Variants of a minibinder against an ArsR family regulator

The target is an ArsR family transcriptional regulator from Gammaproteobacteria: MDKRKLAKAFKALSHPNRLQIYQEILRRRSLSSKEFAGCALTDFISALNVGAPTVSHHIKELVNADLISVEKQGKYVTCFLNEATCEYLQMFFRDKGSLGPGSQDQGSLQNHEEKV

The starting design is an 88-residue minibinder: SKEEEERIERFLKAASDFFEEIRKASKNEEEAAQYATTQFAKIYHDAKDEKKAEKKYAKMFKKNFPKHADKLIEKVKEILKAVKELEQ

Backbone model:
Amino acid sequence: MDKRKLAKAFKALSHPNRLQIYQEILRRRSLSSKEFAGCALTDFISALNVGAPTVSHHIKELVNADLISVEKQGKYVTCFLNEATCEYLQMFFRDKGSLGPGSQDQGSLQNHEEKV
Amino acid sequence: SKEEEERIERFLKAASDFFEEIRKASKNEEEAAQYATTQFAKIYHDAKDEKKAEKKYAKMFKKNFPKHADKLIEKVKEILKAVKELEQ
């Protein structure tokens, strides 16, 4: 992942609603033992108490930043974690921005409960 | 462009320096990474009003990390500057 993509990822996560969406996808992914079924876009409408166009815009921004991917089945949109990007961000935290292979246990992100 | 790349590099250095100070202040590396990501995102968001953000995070870090507060506040100022440059 180049430096420009990394900066775009941080910018995309800077919006409170987008951070909440990303952290929820990450939490659900970490709770899955085998096959992650994704997060429905409509789950975020209720959770964020905002309209569907606003959620859709935030999802698009996260996709454009390569943080998540989406799958469309008719009118339904399902969101998935971009595993490569997630691993790269973890390596950035551990290695002061170097690009080493990460093997840190993602299971420690299984709780959505993040204390500020 | 070369100017854009230099702004990105300064931004990423500000992020890296902030993460390092959080790691020094923390006992658990995994919790530190999660906390640092969340706080960096919030600081980025708050950079629209640098003066207000500086006061907010100075107060927060003095309360929550008194031993490390001076260094953390210094890194917040670097983030705010880097975000402003990146967003111009």
């Amino acid at each position: 992942m180049d430096k420009r993509k990394l900066a775009k990822a941080f910018k995309a996560l800077s919006h409170p609603n987008r951070l909440q969406i990303y952290q929820e996808i990450l939490r659900r992914r970490s709770l899955s033992s085998k096959e992650f079924a994704g997060c429905a876009l409509t789950d975020f409408i209720s959770a964020l108490n905002v309209g569907a166009p606003t959620v859709s815009h935030h999802i698009k921004e996260l996709v454009n930043a390569d943080l998540i991917s989406v799958e469309k089945q008719g009118k339904y949109v399902t969101c998935f974690l971009n595993e490569a990007t997630c691993e790269y961000l973890q390596m950035f935290f551990r290695d002061k921005g170097s690009l080493g292979p990460g093997s840190q246990d993602q299971g420690s992100l299984q709780n959505h409960e993040e204390k500020v | 462009s070369k100017e854009e790349e230099e702004r990105i590099e300064r931004f990423l250095k500000a992020a890296s320096d902030f993460f390092e100070e959080i790691r020094k202040a923390s006992k658990n590396e995994e919790e530190a990474a999660q906390y640092a990501t969340t706080q960096f995102a919030k600081i980025y968001h708050d950079a629209k009003d640098e003066k207000k953000a500086e006061k907010k995070y100075a107060k927060m870090f003095k309360k929550n990390f008194p031993k490390h507060a001076d260094k953390l506040i210094e890194k917040v100022k670097e983030i705010l500057k880097a975000v402003k440059e990146l967003e111009q």

The site is mostly helical. Target L6, F10, L13, L19, F92 and F93 form a hydrophobic surface, bordered by polar residues including K3, K11 and Q23. The binder covers it with helices 1 and 2, and binder E87 on helix 4 pairs with target K11. All structures and outcomes described here are predictions, and none has been measured. Each step edits the parent, the best design up to that point.

Step 1, L to I at position 12, leaves predicted affinity about level, and the parent is kept. On helix 1, binder L12 lies against target K3, L6 and F10. Isoleucine keeps target K3 and L6 but exchanges F10 for A7 and F92, which suggests that either aliphatic shape can fill this space.

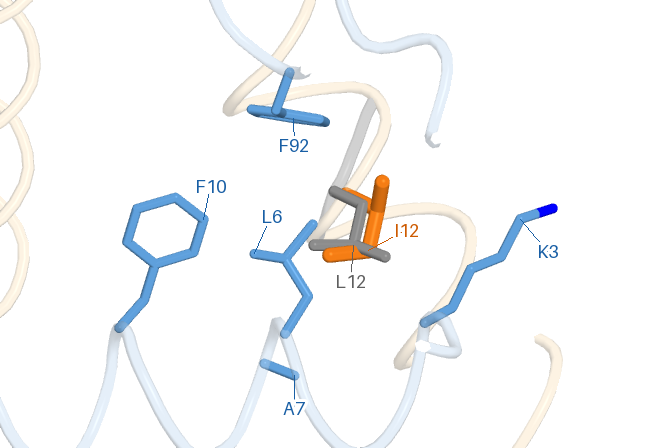
L to I at position 12, with the old side chain in gray, the new one in orange, and target K3, L6, A7, F10 and F92 in blue. Here and below, any dashes link polar atoms that lie close in one sampled model; only those that persist from model to model count as bonds in the text.

Step 2 changes H to S at position 45, and computed binding goes down sharply. In the parent, this helix 2 histidine rests on target P16. The variant yields no reliable model of the complex, so its contacts are unknown, but serine is probably too small to replace a ring lying against proline.

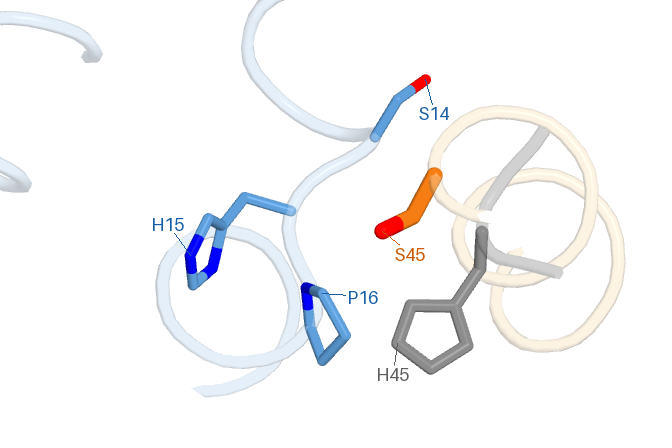
H to S at position 45, near target S14, H15 and P16.

Step 3 combines F to S at position 11 with F to R at position 19, and the pair underperforms in silico. Binder F11 covers target A7 and F10, whereas serine holds no lasting contact. Binder F19 sits among target F10, F92 and F93, and arginine keeps only F93, adding a hydrogen bond to its backbone. The binder shifts, its R23 loses a hydrogen bond to that same backbone, and its E30 gains a salt bridge with target R94. Reduced aromatic packing is a likely cost, though it cannot be assigned to either edit alone.

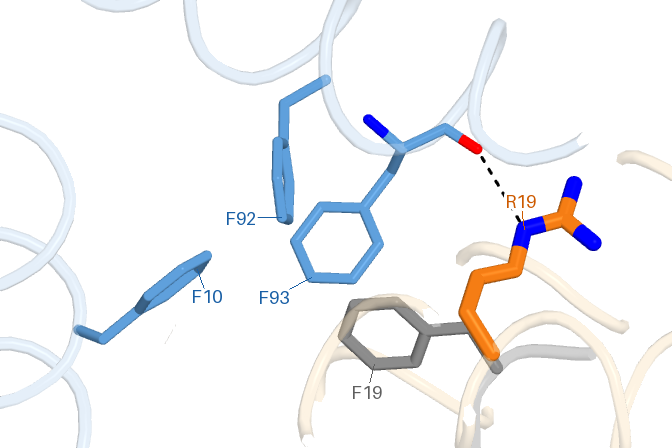
F to R at position 19, with target F10, F92 and F93.

Step 4, F to W at position 19, ranks worse than the parent. Tryptophan meets target F93 and R94 but leaves F10 and F92. As the binder moves, its R23 loses the backbone hydrogen bond to target F93, and its A33 also parts from that residue. The larger ring seems to fit the aromatic cluster less well than phenylalanine.

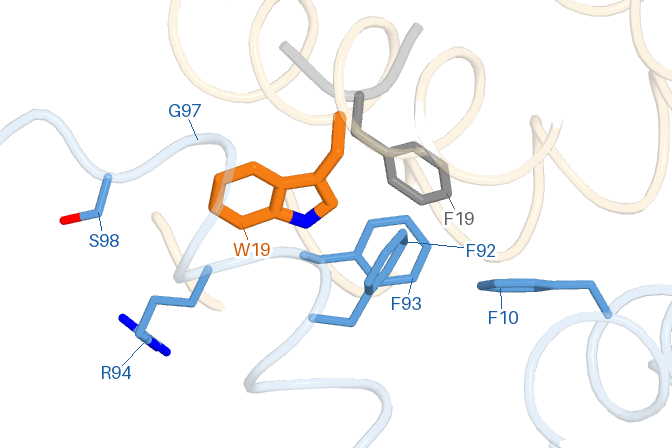
F to W at position 19, with target F10, F92, F93 and R94.

In step 5, F to R at position 40, predicted affinity falls steeply. Binder F40 on helix 2 touches target F10, and the arginine variant cannot be placed on the target with confidence. Burying a charge against this nonpolar surface is a plausible cause.

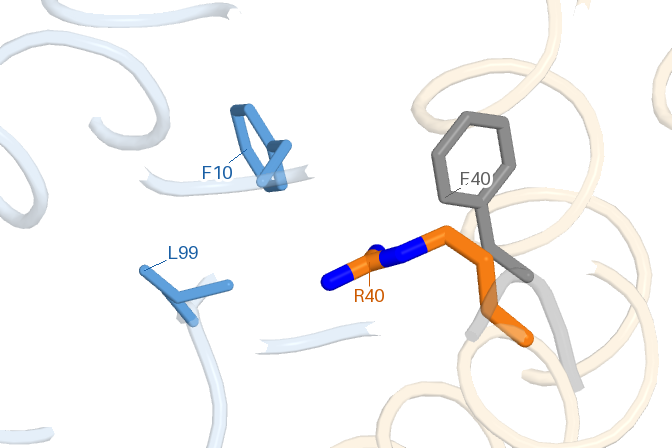
F to R at position 40, beside target F10.

Step 6 pairs E to K at position 29 with A to G at position 41 and ranks about the same, so neither edit is retained. Binder E29 only grazes target R94, and lysine finds no stable partner. Binder A41 sits against target L13 and L19, while glycine, in a shifted pose, just brushes L13 and S14. Losing the methyl group appears tolerable, at least in this combination.

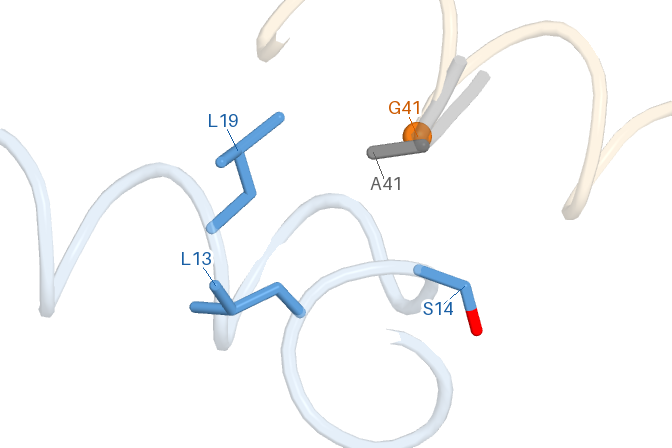
A to G at position 41, with target L13, S14 and L19.

Step 7, F to I at position 19 together with Y to A at position 44, underperforms by a wide margin in silico. The edits remove one ring from target F10, F92 and F93 and another from target K11 and S14. No dependable pose results. Lost packing on both binder helices may be responsible, but the two effects are not separated.

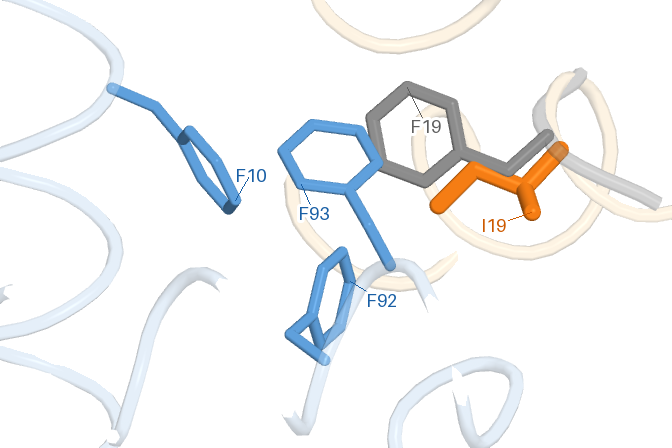
F to I at position 19, with target F10, F92 and F93.

With step 8, A to T at position 41, computed binding goes far down. Alanine fits against target L13 and L19, and the threonine variant has no trustworthy placement. Since glycine is tolerated in step 6, the likely reading is that this spot is too tight for a branched, partly polar side chain.

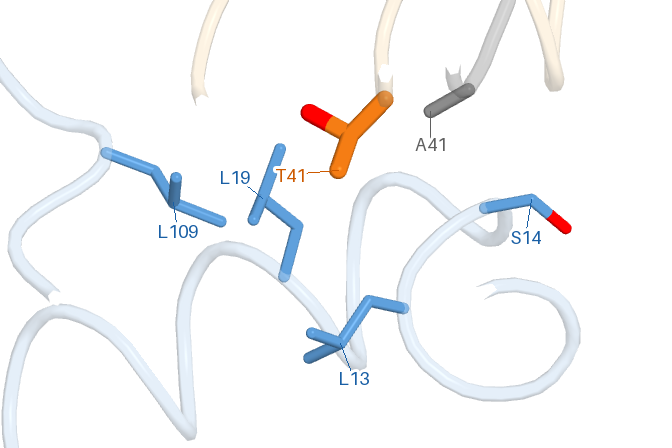
A to T at position 41, with target L13, S14 and L19.

Step 9 changes E to W at position 9 and ranks much worse. Binder E9 forms a salt bridge with target K3, which a bulky, neutral indole cannot reproduce. The modelled complex is too uncertain to show whether lost charge or added bulk matters more.

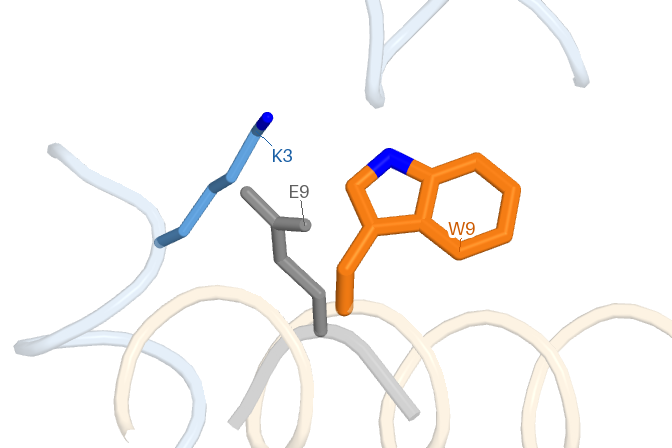
E to W at position 9, beside target K3.

In step 10, T to I at position 38, predicted affinity rises, and the variant becomes the parent. Threonine hydrogen-bonds to target Q23, whereas isoleucine lies against both Q23 and L19. The pose adjusts, bringing binder S16 onto target F92 and binder K42 onto target L19. Extending the nonpolar contact seems to be worth more here than the hydrogen bond.

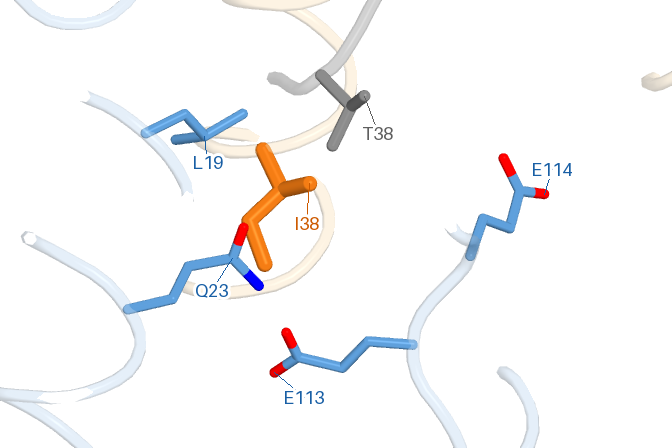
T to I at position 38, with target L19 and Q23.

Step 11, A to Y at position 32, strongly underperforms the new parent in silico. Binder A32 now sits against target F93, but tyrosine hardly reaches it despite its size. The binder is displaced: its R23 and A33 leave target F93, and its E29 loses a salt bridge with target R94. The ring may prevent helix 2 from approaching closely.

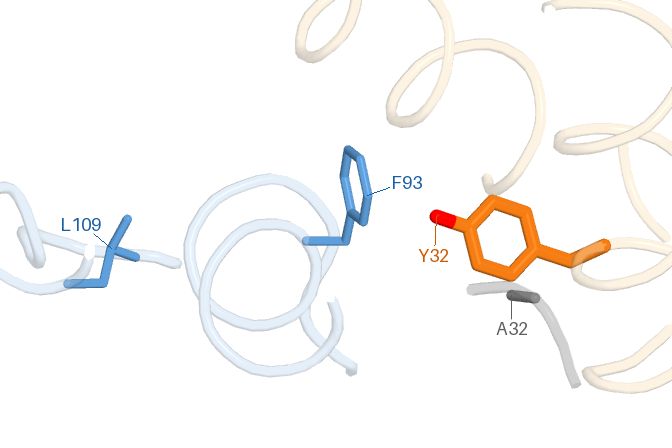
A to Y at position 32, near target F93.

Step 12 combines S to K at position 16 with Y to F at position 35, and computed binding goes up. Both edits are carried forward. Lysine keeps serine's contact with target F92 and adds a hydrogen bond to the backbone of target D95, in a loop. Neither ring at binder position 35 engages the target consistently. In the altered pose, binder L12 gains target F92 and binder Y44 gains target F10, while binder F19 loses both. The reach of lysine is the more visible explanation, although an indirect effect of position 35 remains possible.

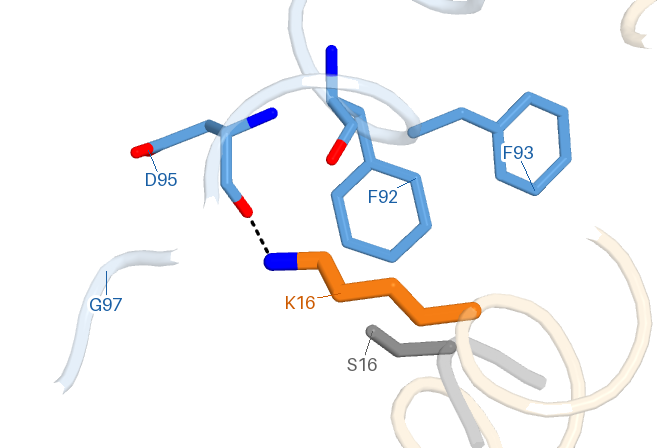
S to K at position 16, with target F92, F93 and D95.

Step 13, E to D at position 9 with A to K at position 33, ranks worse. Aspartate preserves the salt bridge to target K3. Lysine, like alanine, touches target F93, but it brings a positive charge close to target R94. The binder shifts, losing the packing of its E29 against target R94 and of its E30 against target Q90. Charge repulsion may contribute, though neither edit is tested alone.

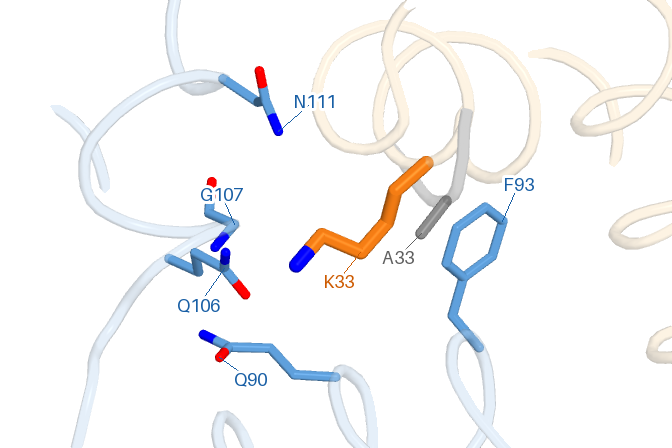
A to K at position 33, with the old binder laid onto the new pose beside target Q90 and F93.

Step 14 changes A to V at position 15 and R to G at position 23, and predicted affinity falls a long way. Valine keeps alanine's contact with target F10, while glycine gives up arginine's marginal contact with target K96. The pose moves, and binder E29, E30 and A33 lose their packing against target R94, Q90 and F93, respectively. Crowding by valine or a helix loosened by glycine could each be the cause.

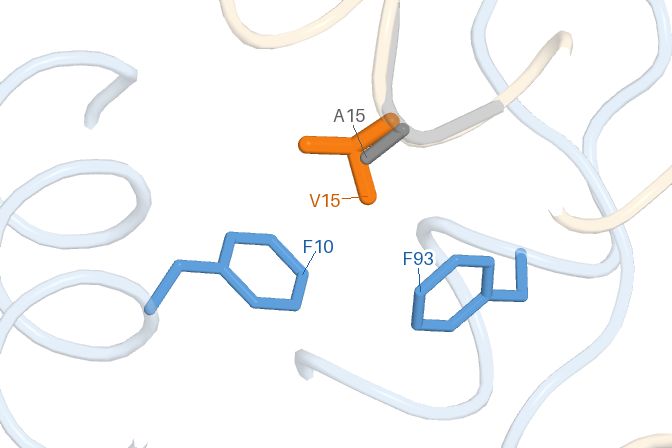
A to V at position 15, with the old binder laid onto the new pose beside target F10 and F93.

Step 15, F to T at position 40, greatly outperforms the parent in silico and replaces it. Both side chains touch target F10. Elsewhere, binder E29 gains a salt bridge with target R94, and binder I8 and E9 gain packing against target A7 and K3. Binder F11 leaves target A7, and binder H45 loses a hydrogen bond to the backbone of target S14. The local contact does not explain so large a gain, but a smaller, uncharged residue may let the helices seat better.

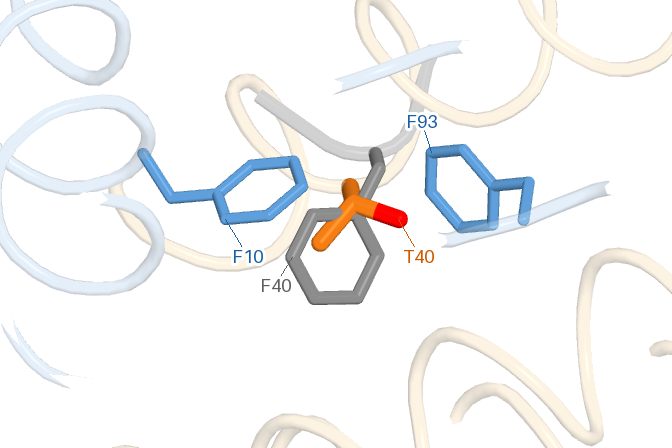
F to T at position 40, with target F10 and F93.

In step 16, T to I at position 40, computed binding is essentially unchanged, and threonine stays. Isoleucine reaches target F93 as well as F10, while binder L12 loses target F10. The hydroxyl therefore seems dispensable. Taken with phenylalanine and arginine, these variants suggest a preference for modest size and no charge.

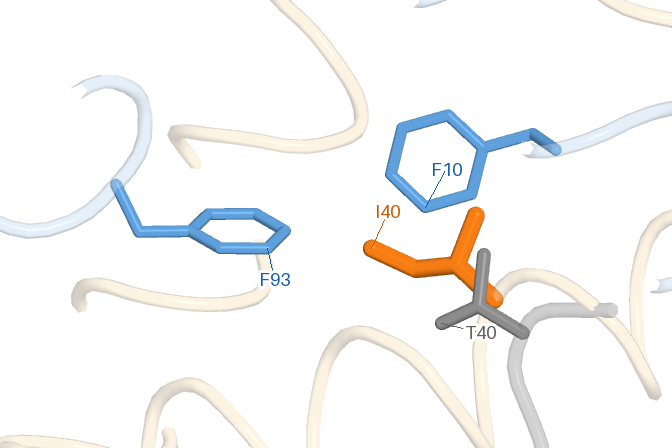
T to I at position 40, with target F10 and F93.

Step 17, A to M at position 36, ranks far worse. Both residues contact target F93, but with methionine, target R94 loses its packing with binder F19 and E29 and its salt bridge to the latter. Binder H45 regains its backbone hydrogen bond to target S14. The longer side chain probably crowds a place where helix 2 needs to lie close.

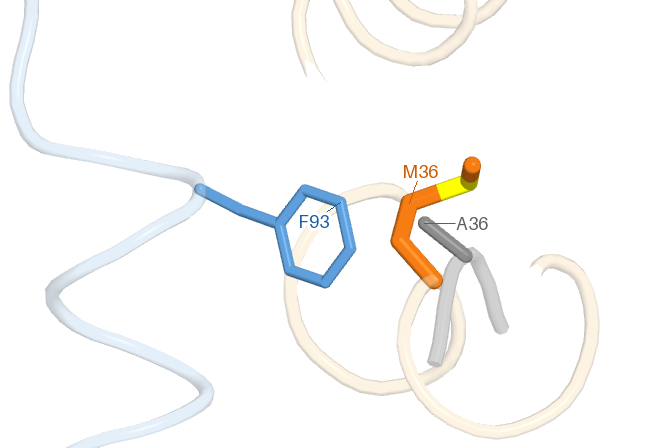
A to M at position 36, beside target F93.

The best design is that of step 15, which ranks far better than the start and has a confidently predicted interface. It carries T to I at position 38, S to K at position 16, Y to F at position 35 and F to T at position 40.

Its sequence is: SKEEEERIERFLKAAKDFFEEIRKASKNEEEAAQFATIQTAKIYHDAKDEKKAEKKYAKMFKKNFPKHADKLIEKVKEILKAVKELEQ

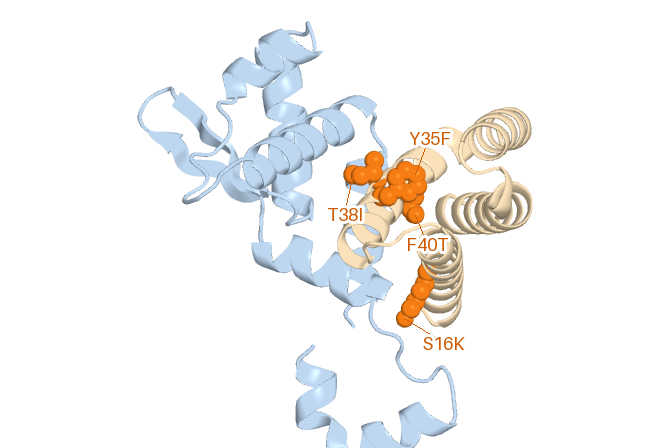
The whole final complex, with the target in pale blue, the binder in pale orange and the side chains that differ from the start as orange spheres.

The predictions favor a binder that covers target F10, F92 and F93 with nonpolar side chains of carefully matched size. On binder helix 1, that means leucine or isoleucine at 12 and phenylalanine at 19, with F11 alongside. On helix 2, they favor alanine at 32, 33 and 36 near target F93, threonine or isoleucine at 40 against target F10, and a very small residue at 41. Binder I38, Y44 and H45 extend the interface over target L19, S14 and P16. At the rim, the favored design pairs acidic residues at 9, 29 and 87 with target K3, R94 and K11, and its K16 reaches the backbone of target D95. The edits at binder positions 11, 16, 29, 33 and 44 occur only in pairs, so those preferences are less certain.

The predictions disfavor added bulk at binder positions 32, 36 and 41, tryptophan at 9 or 19, serine in place of H45, and positive charge at 40 or, more tentatively, at 33.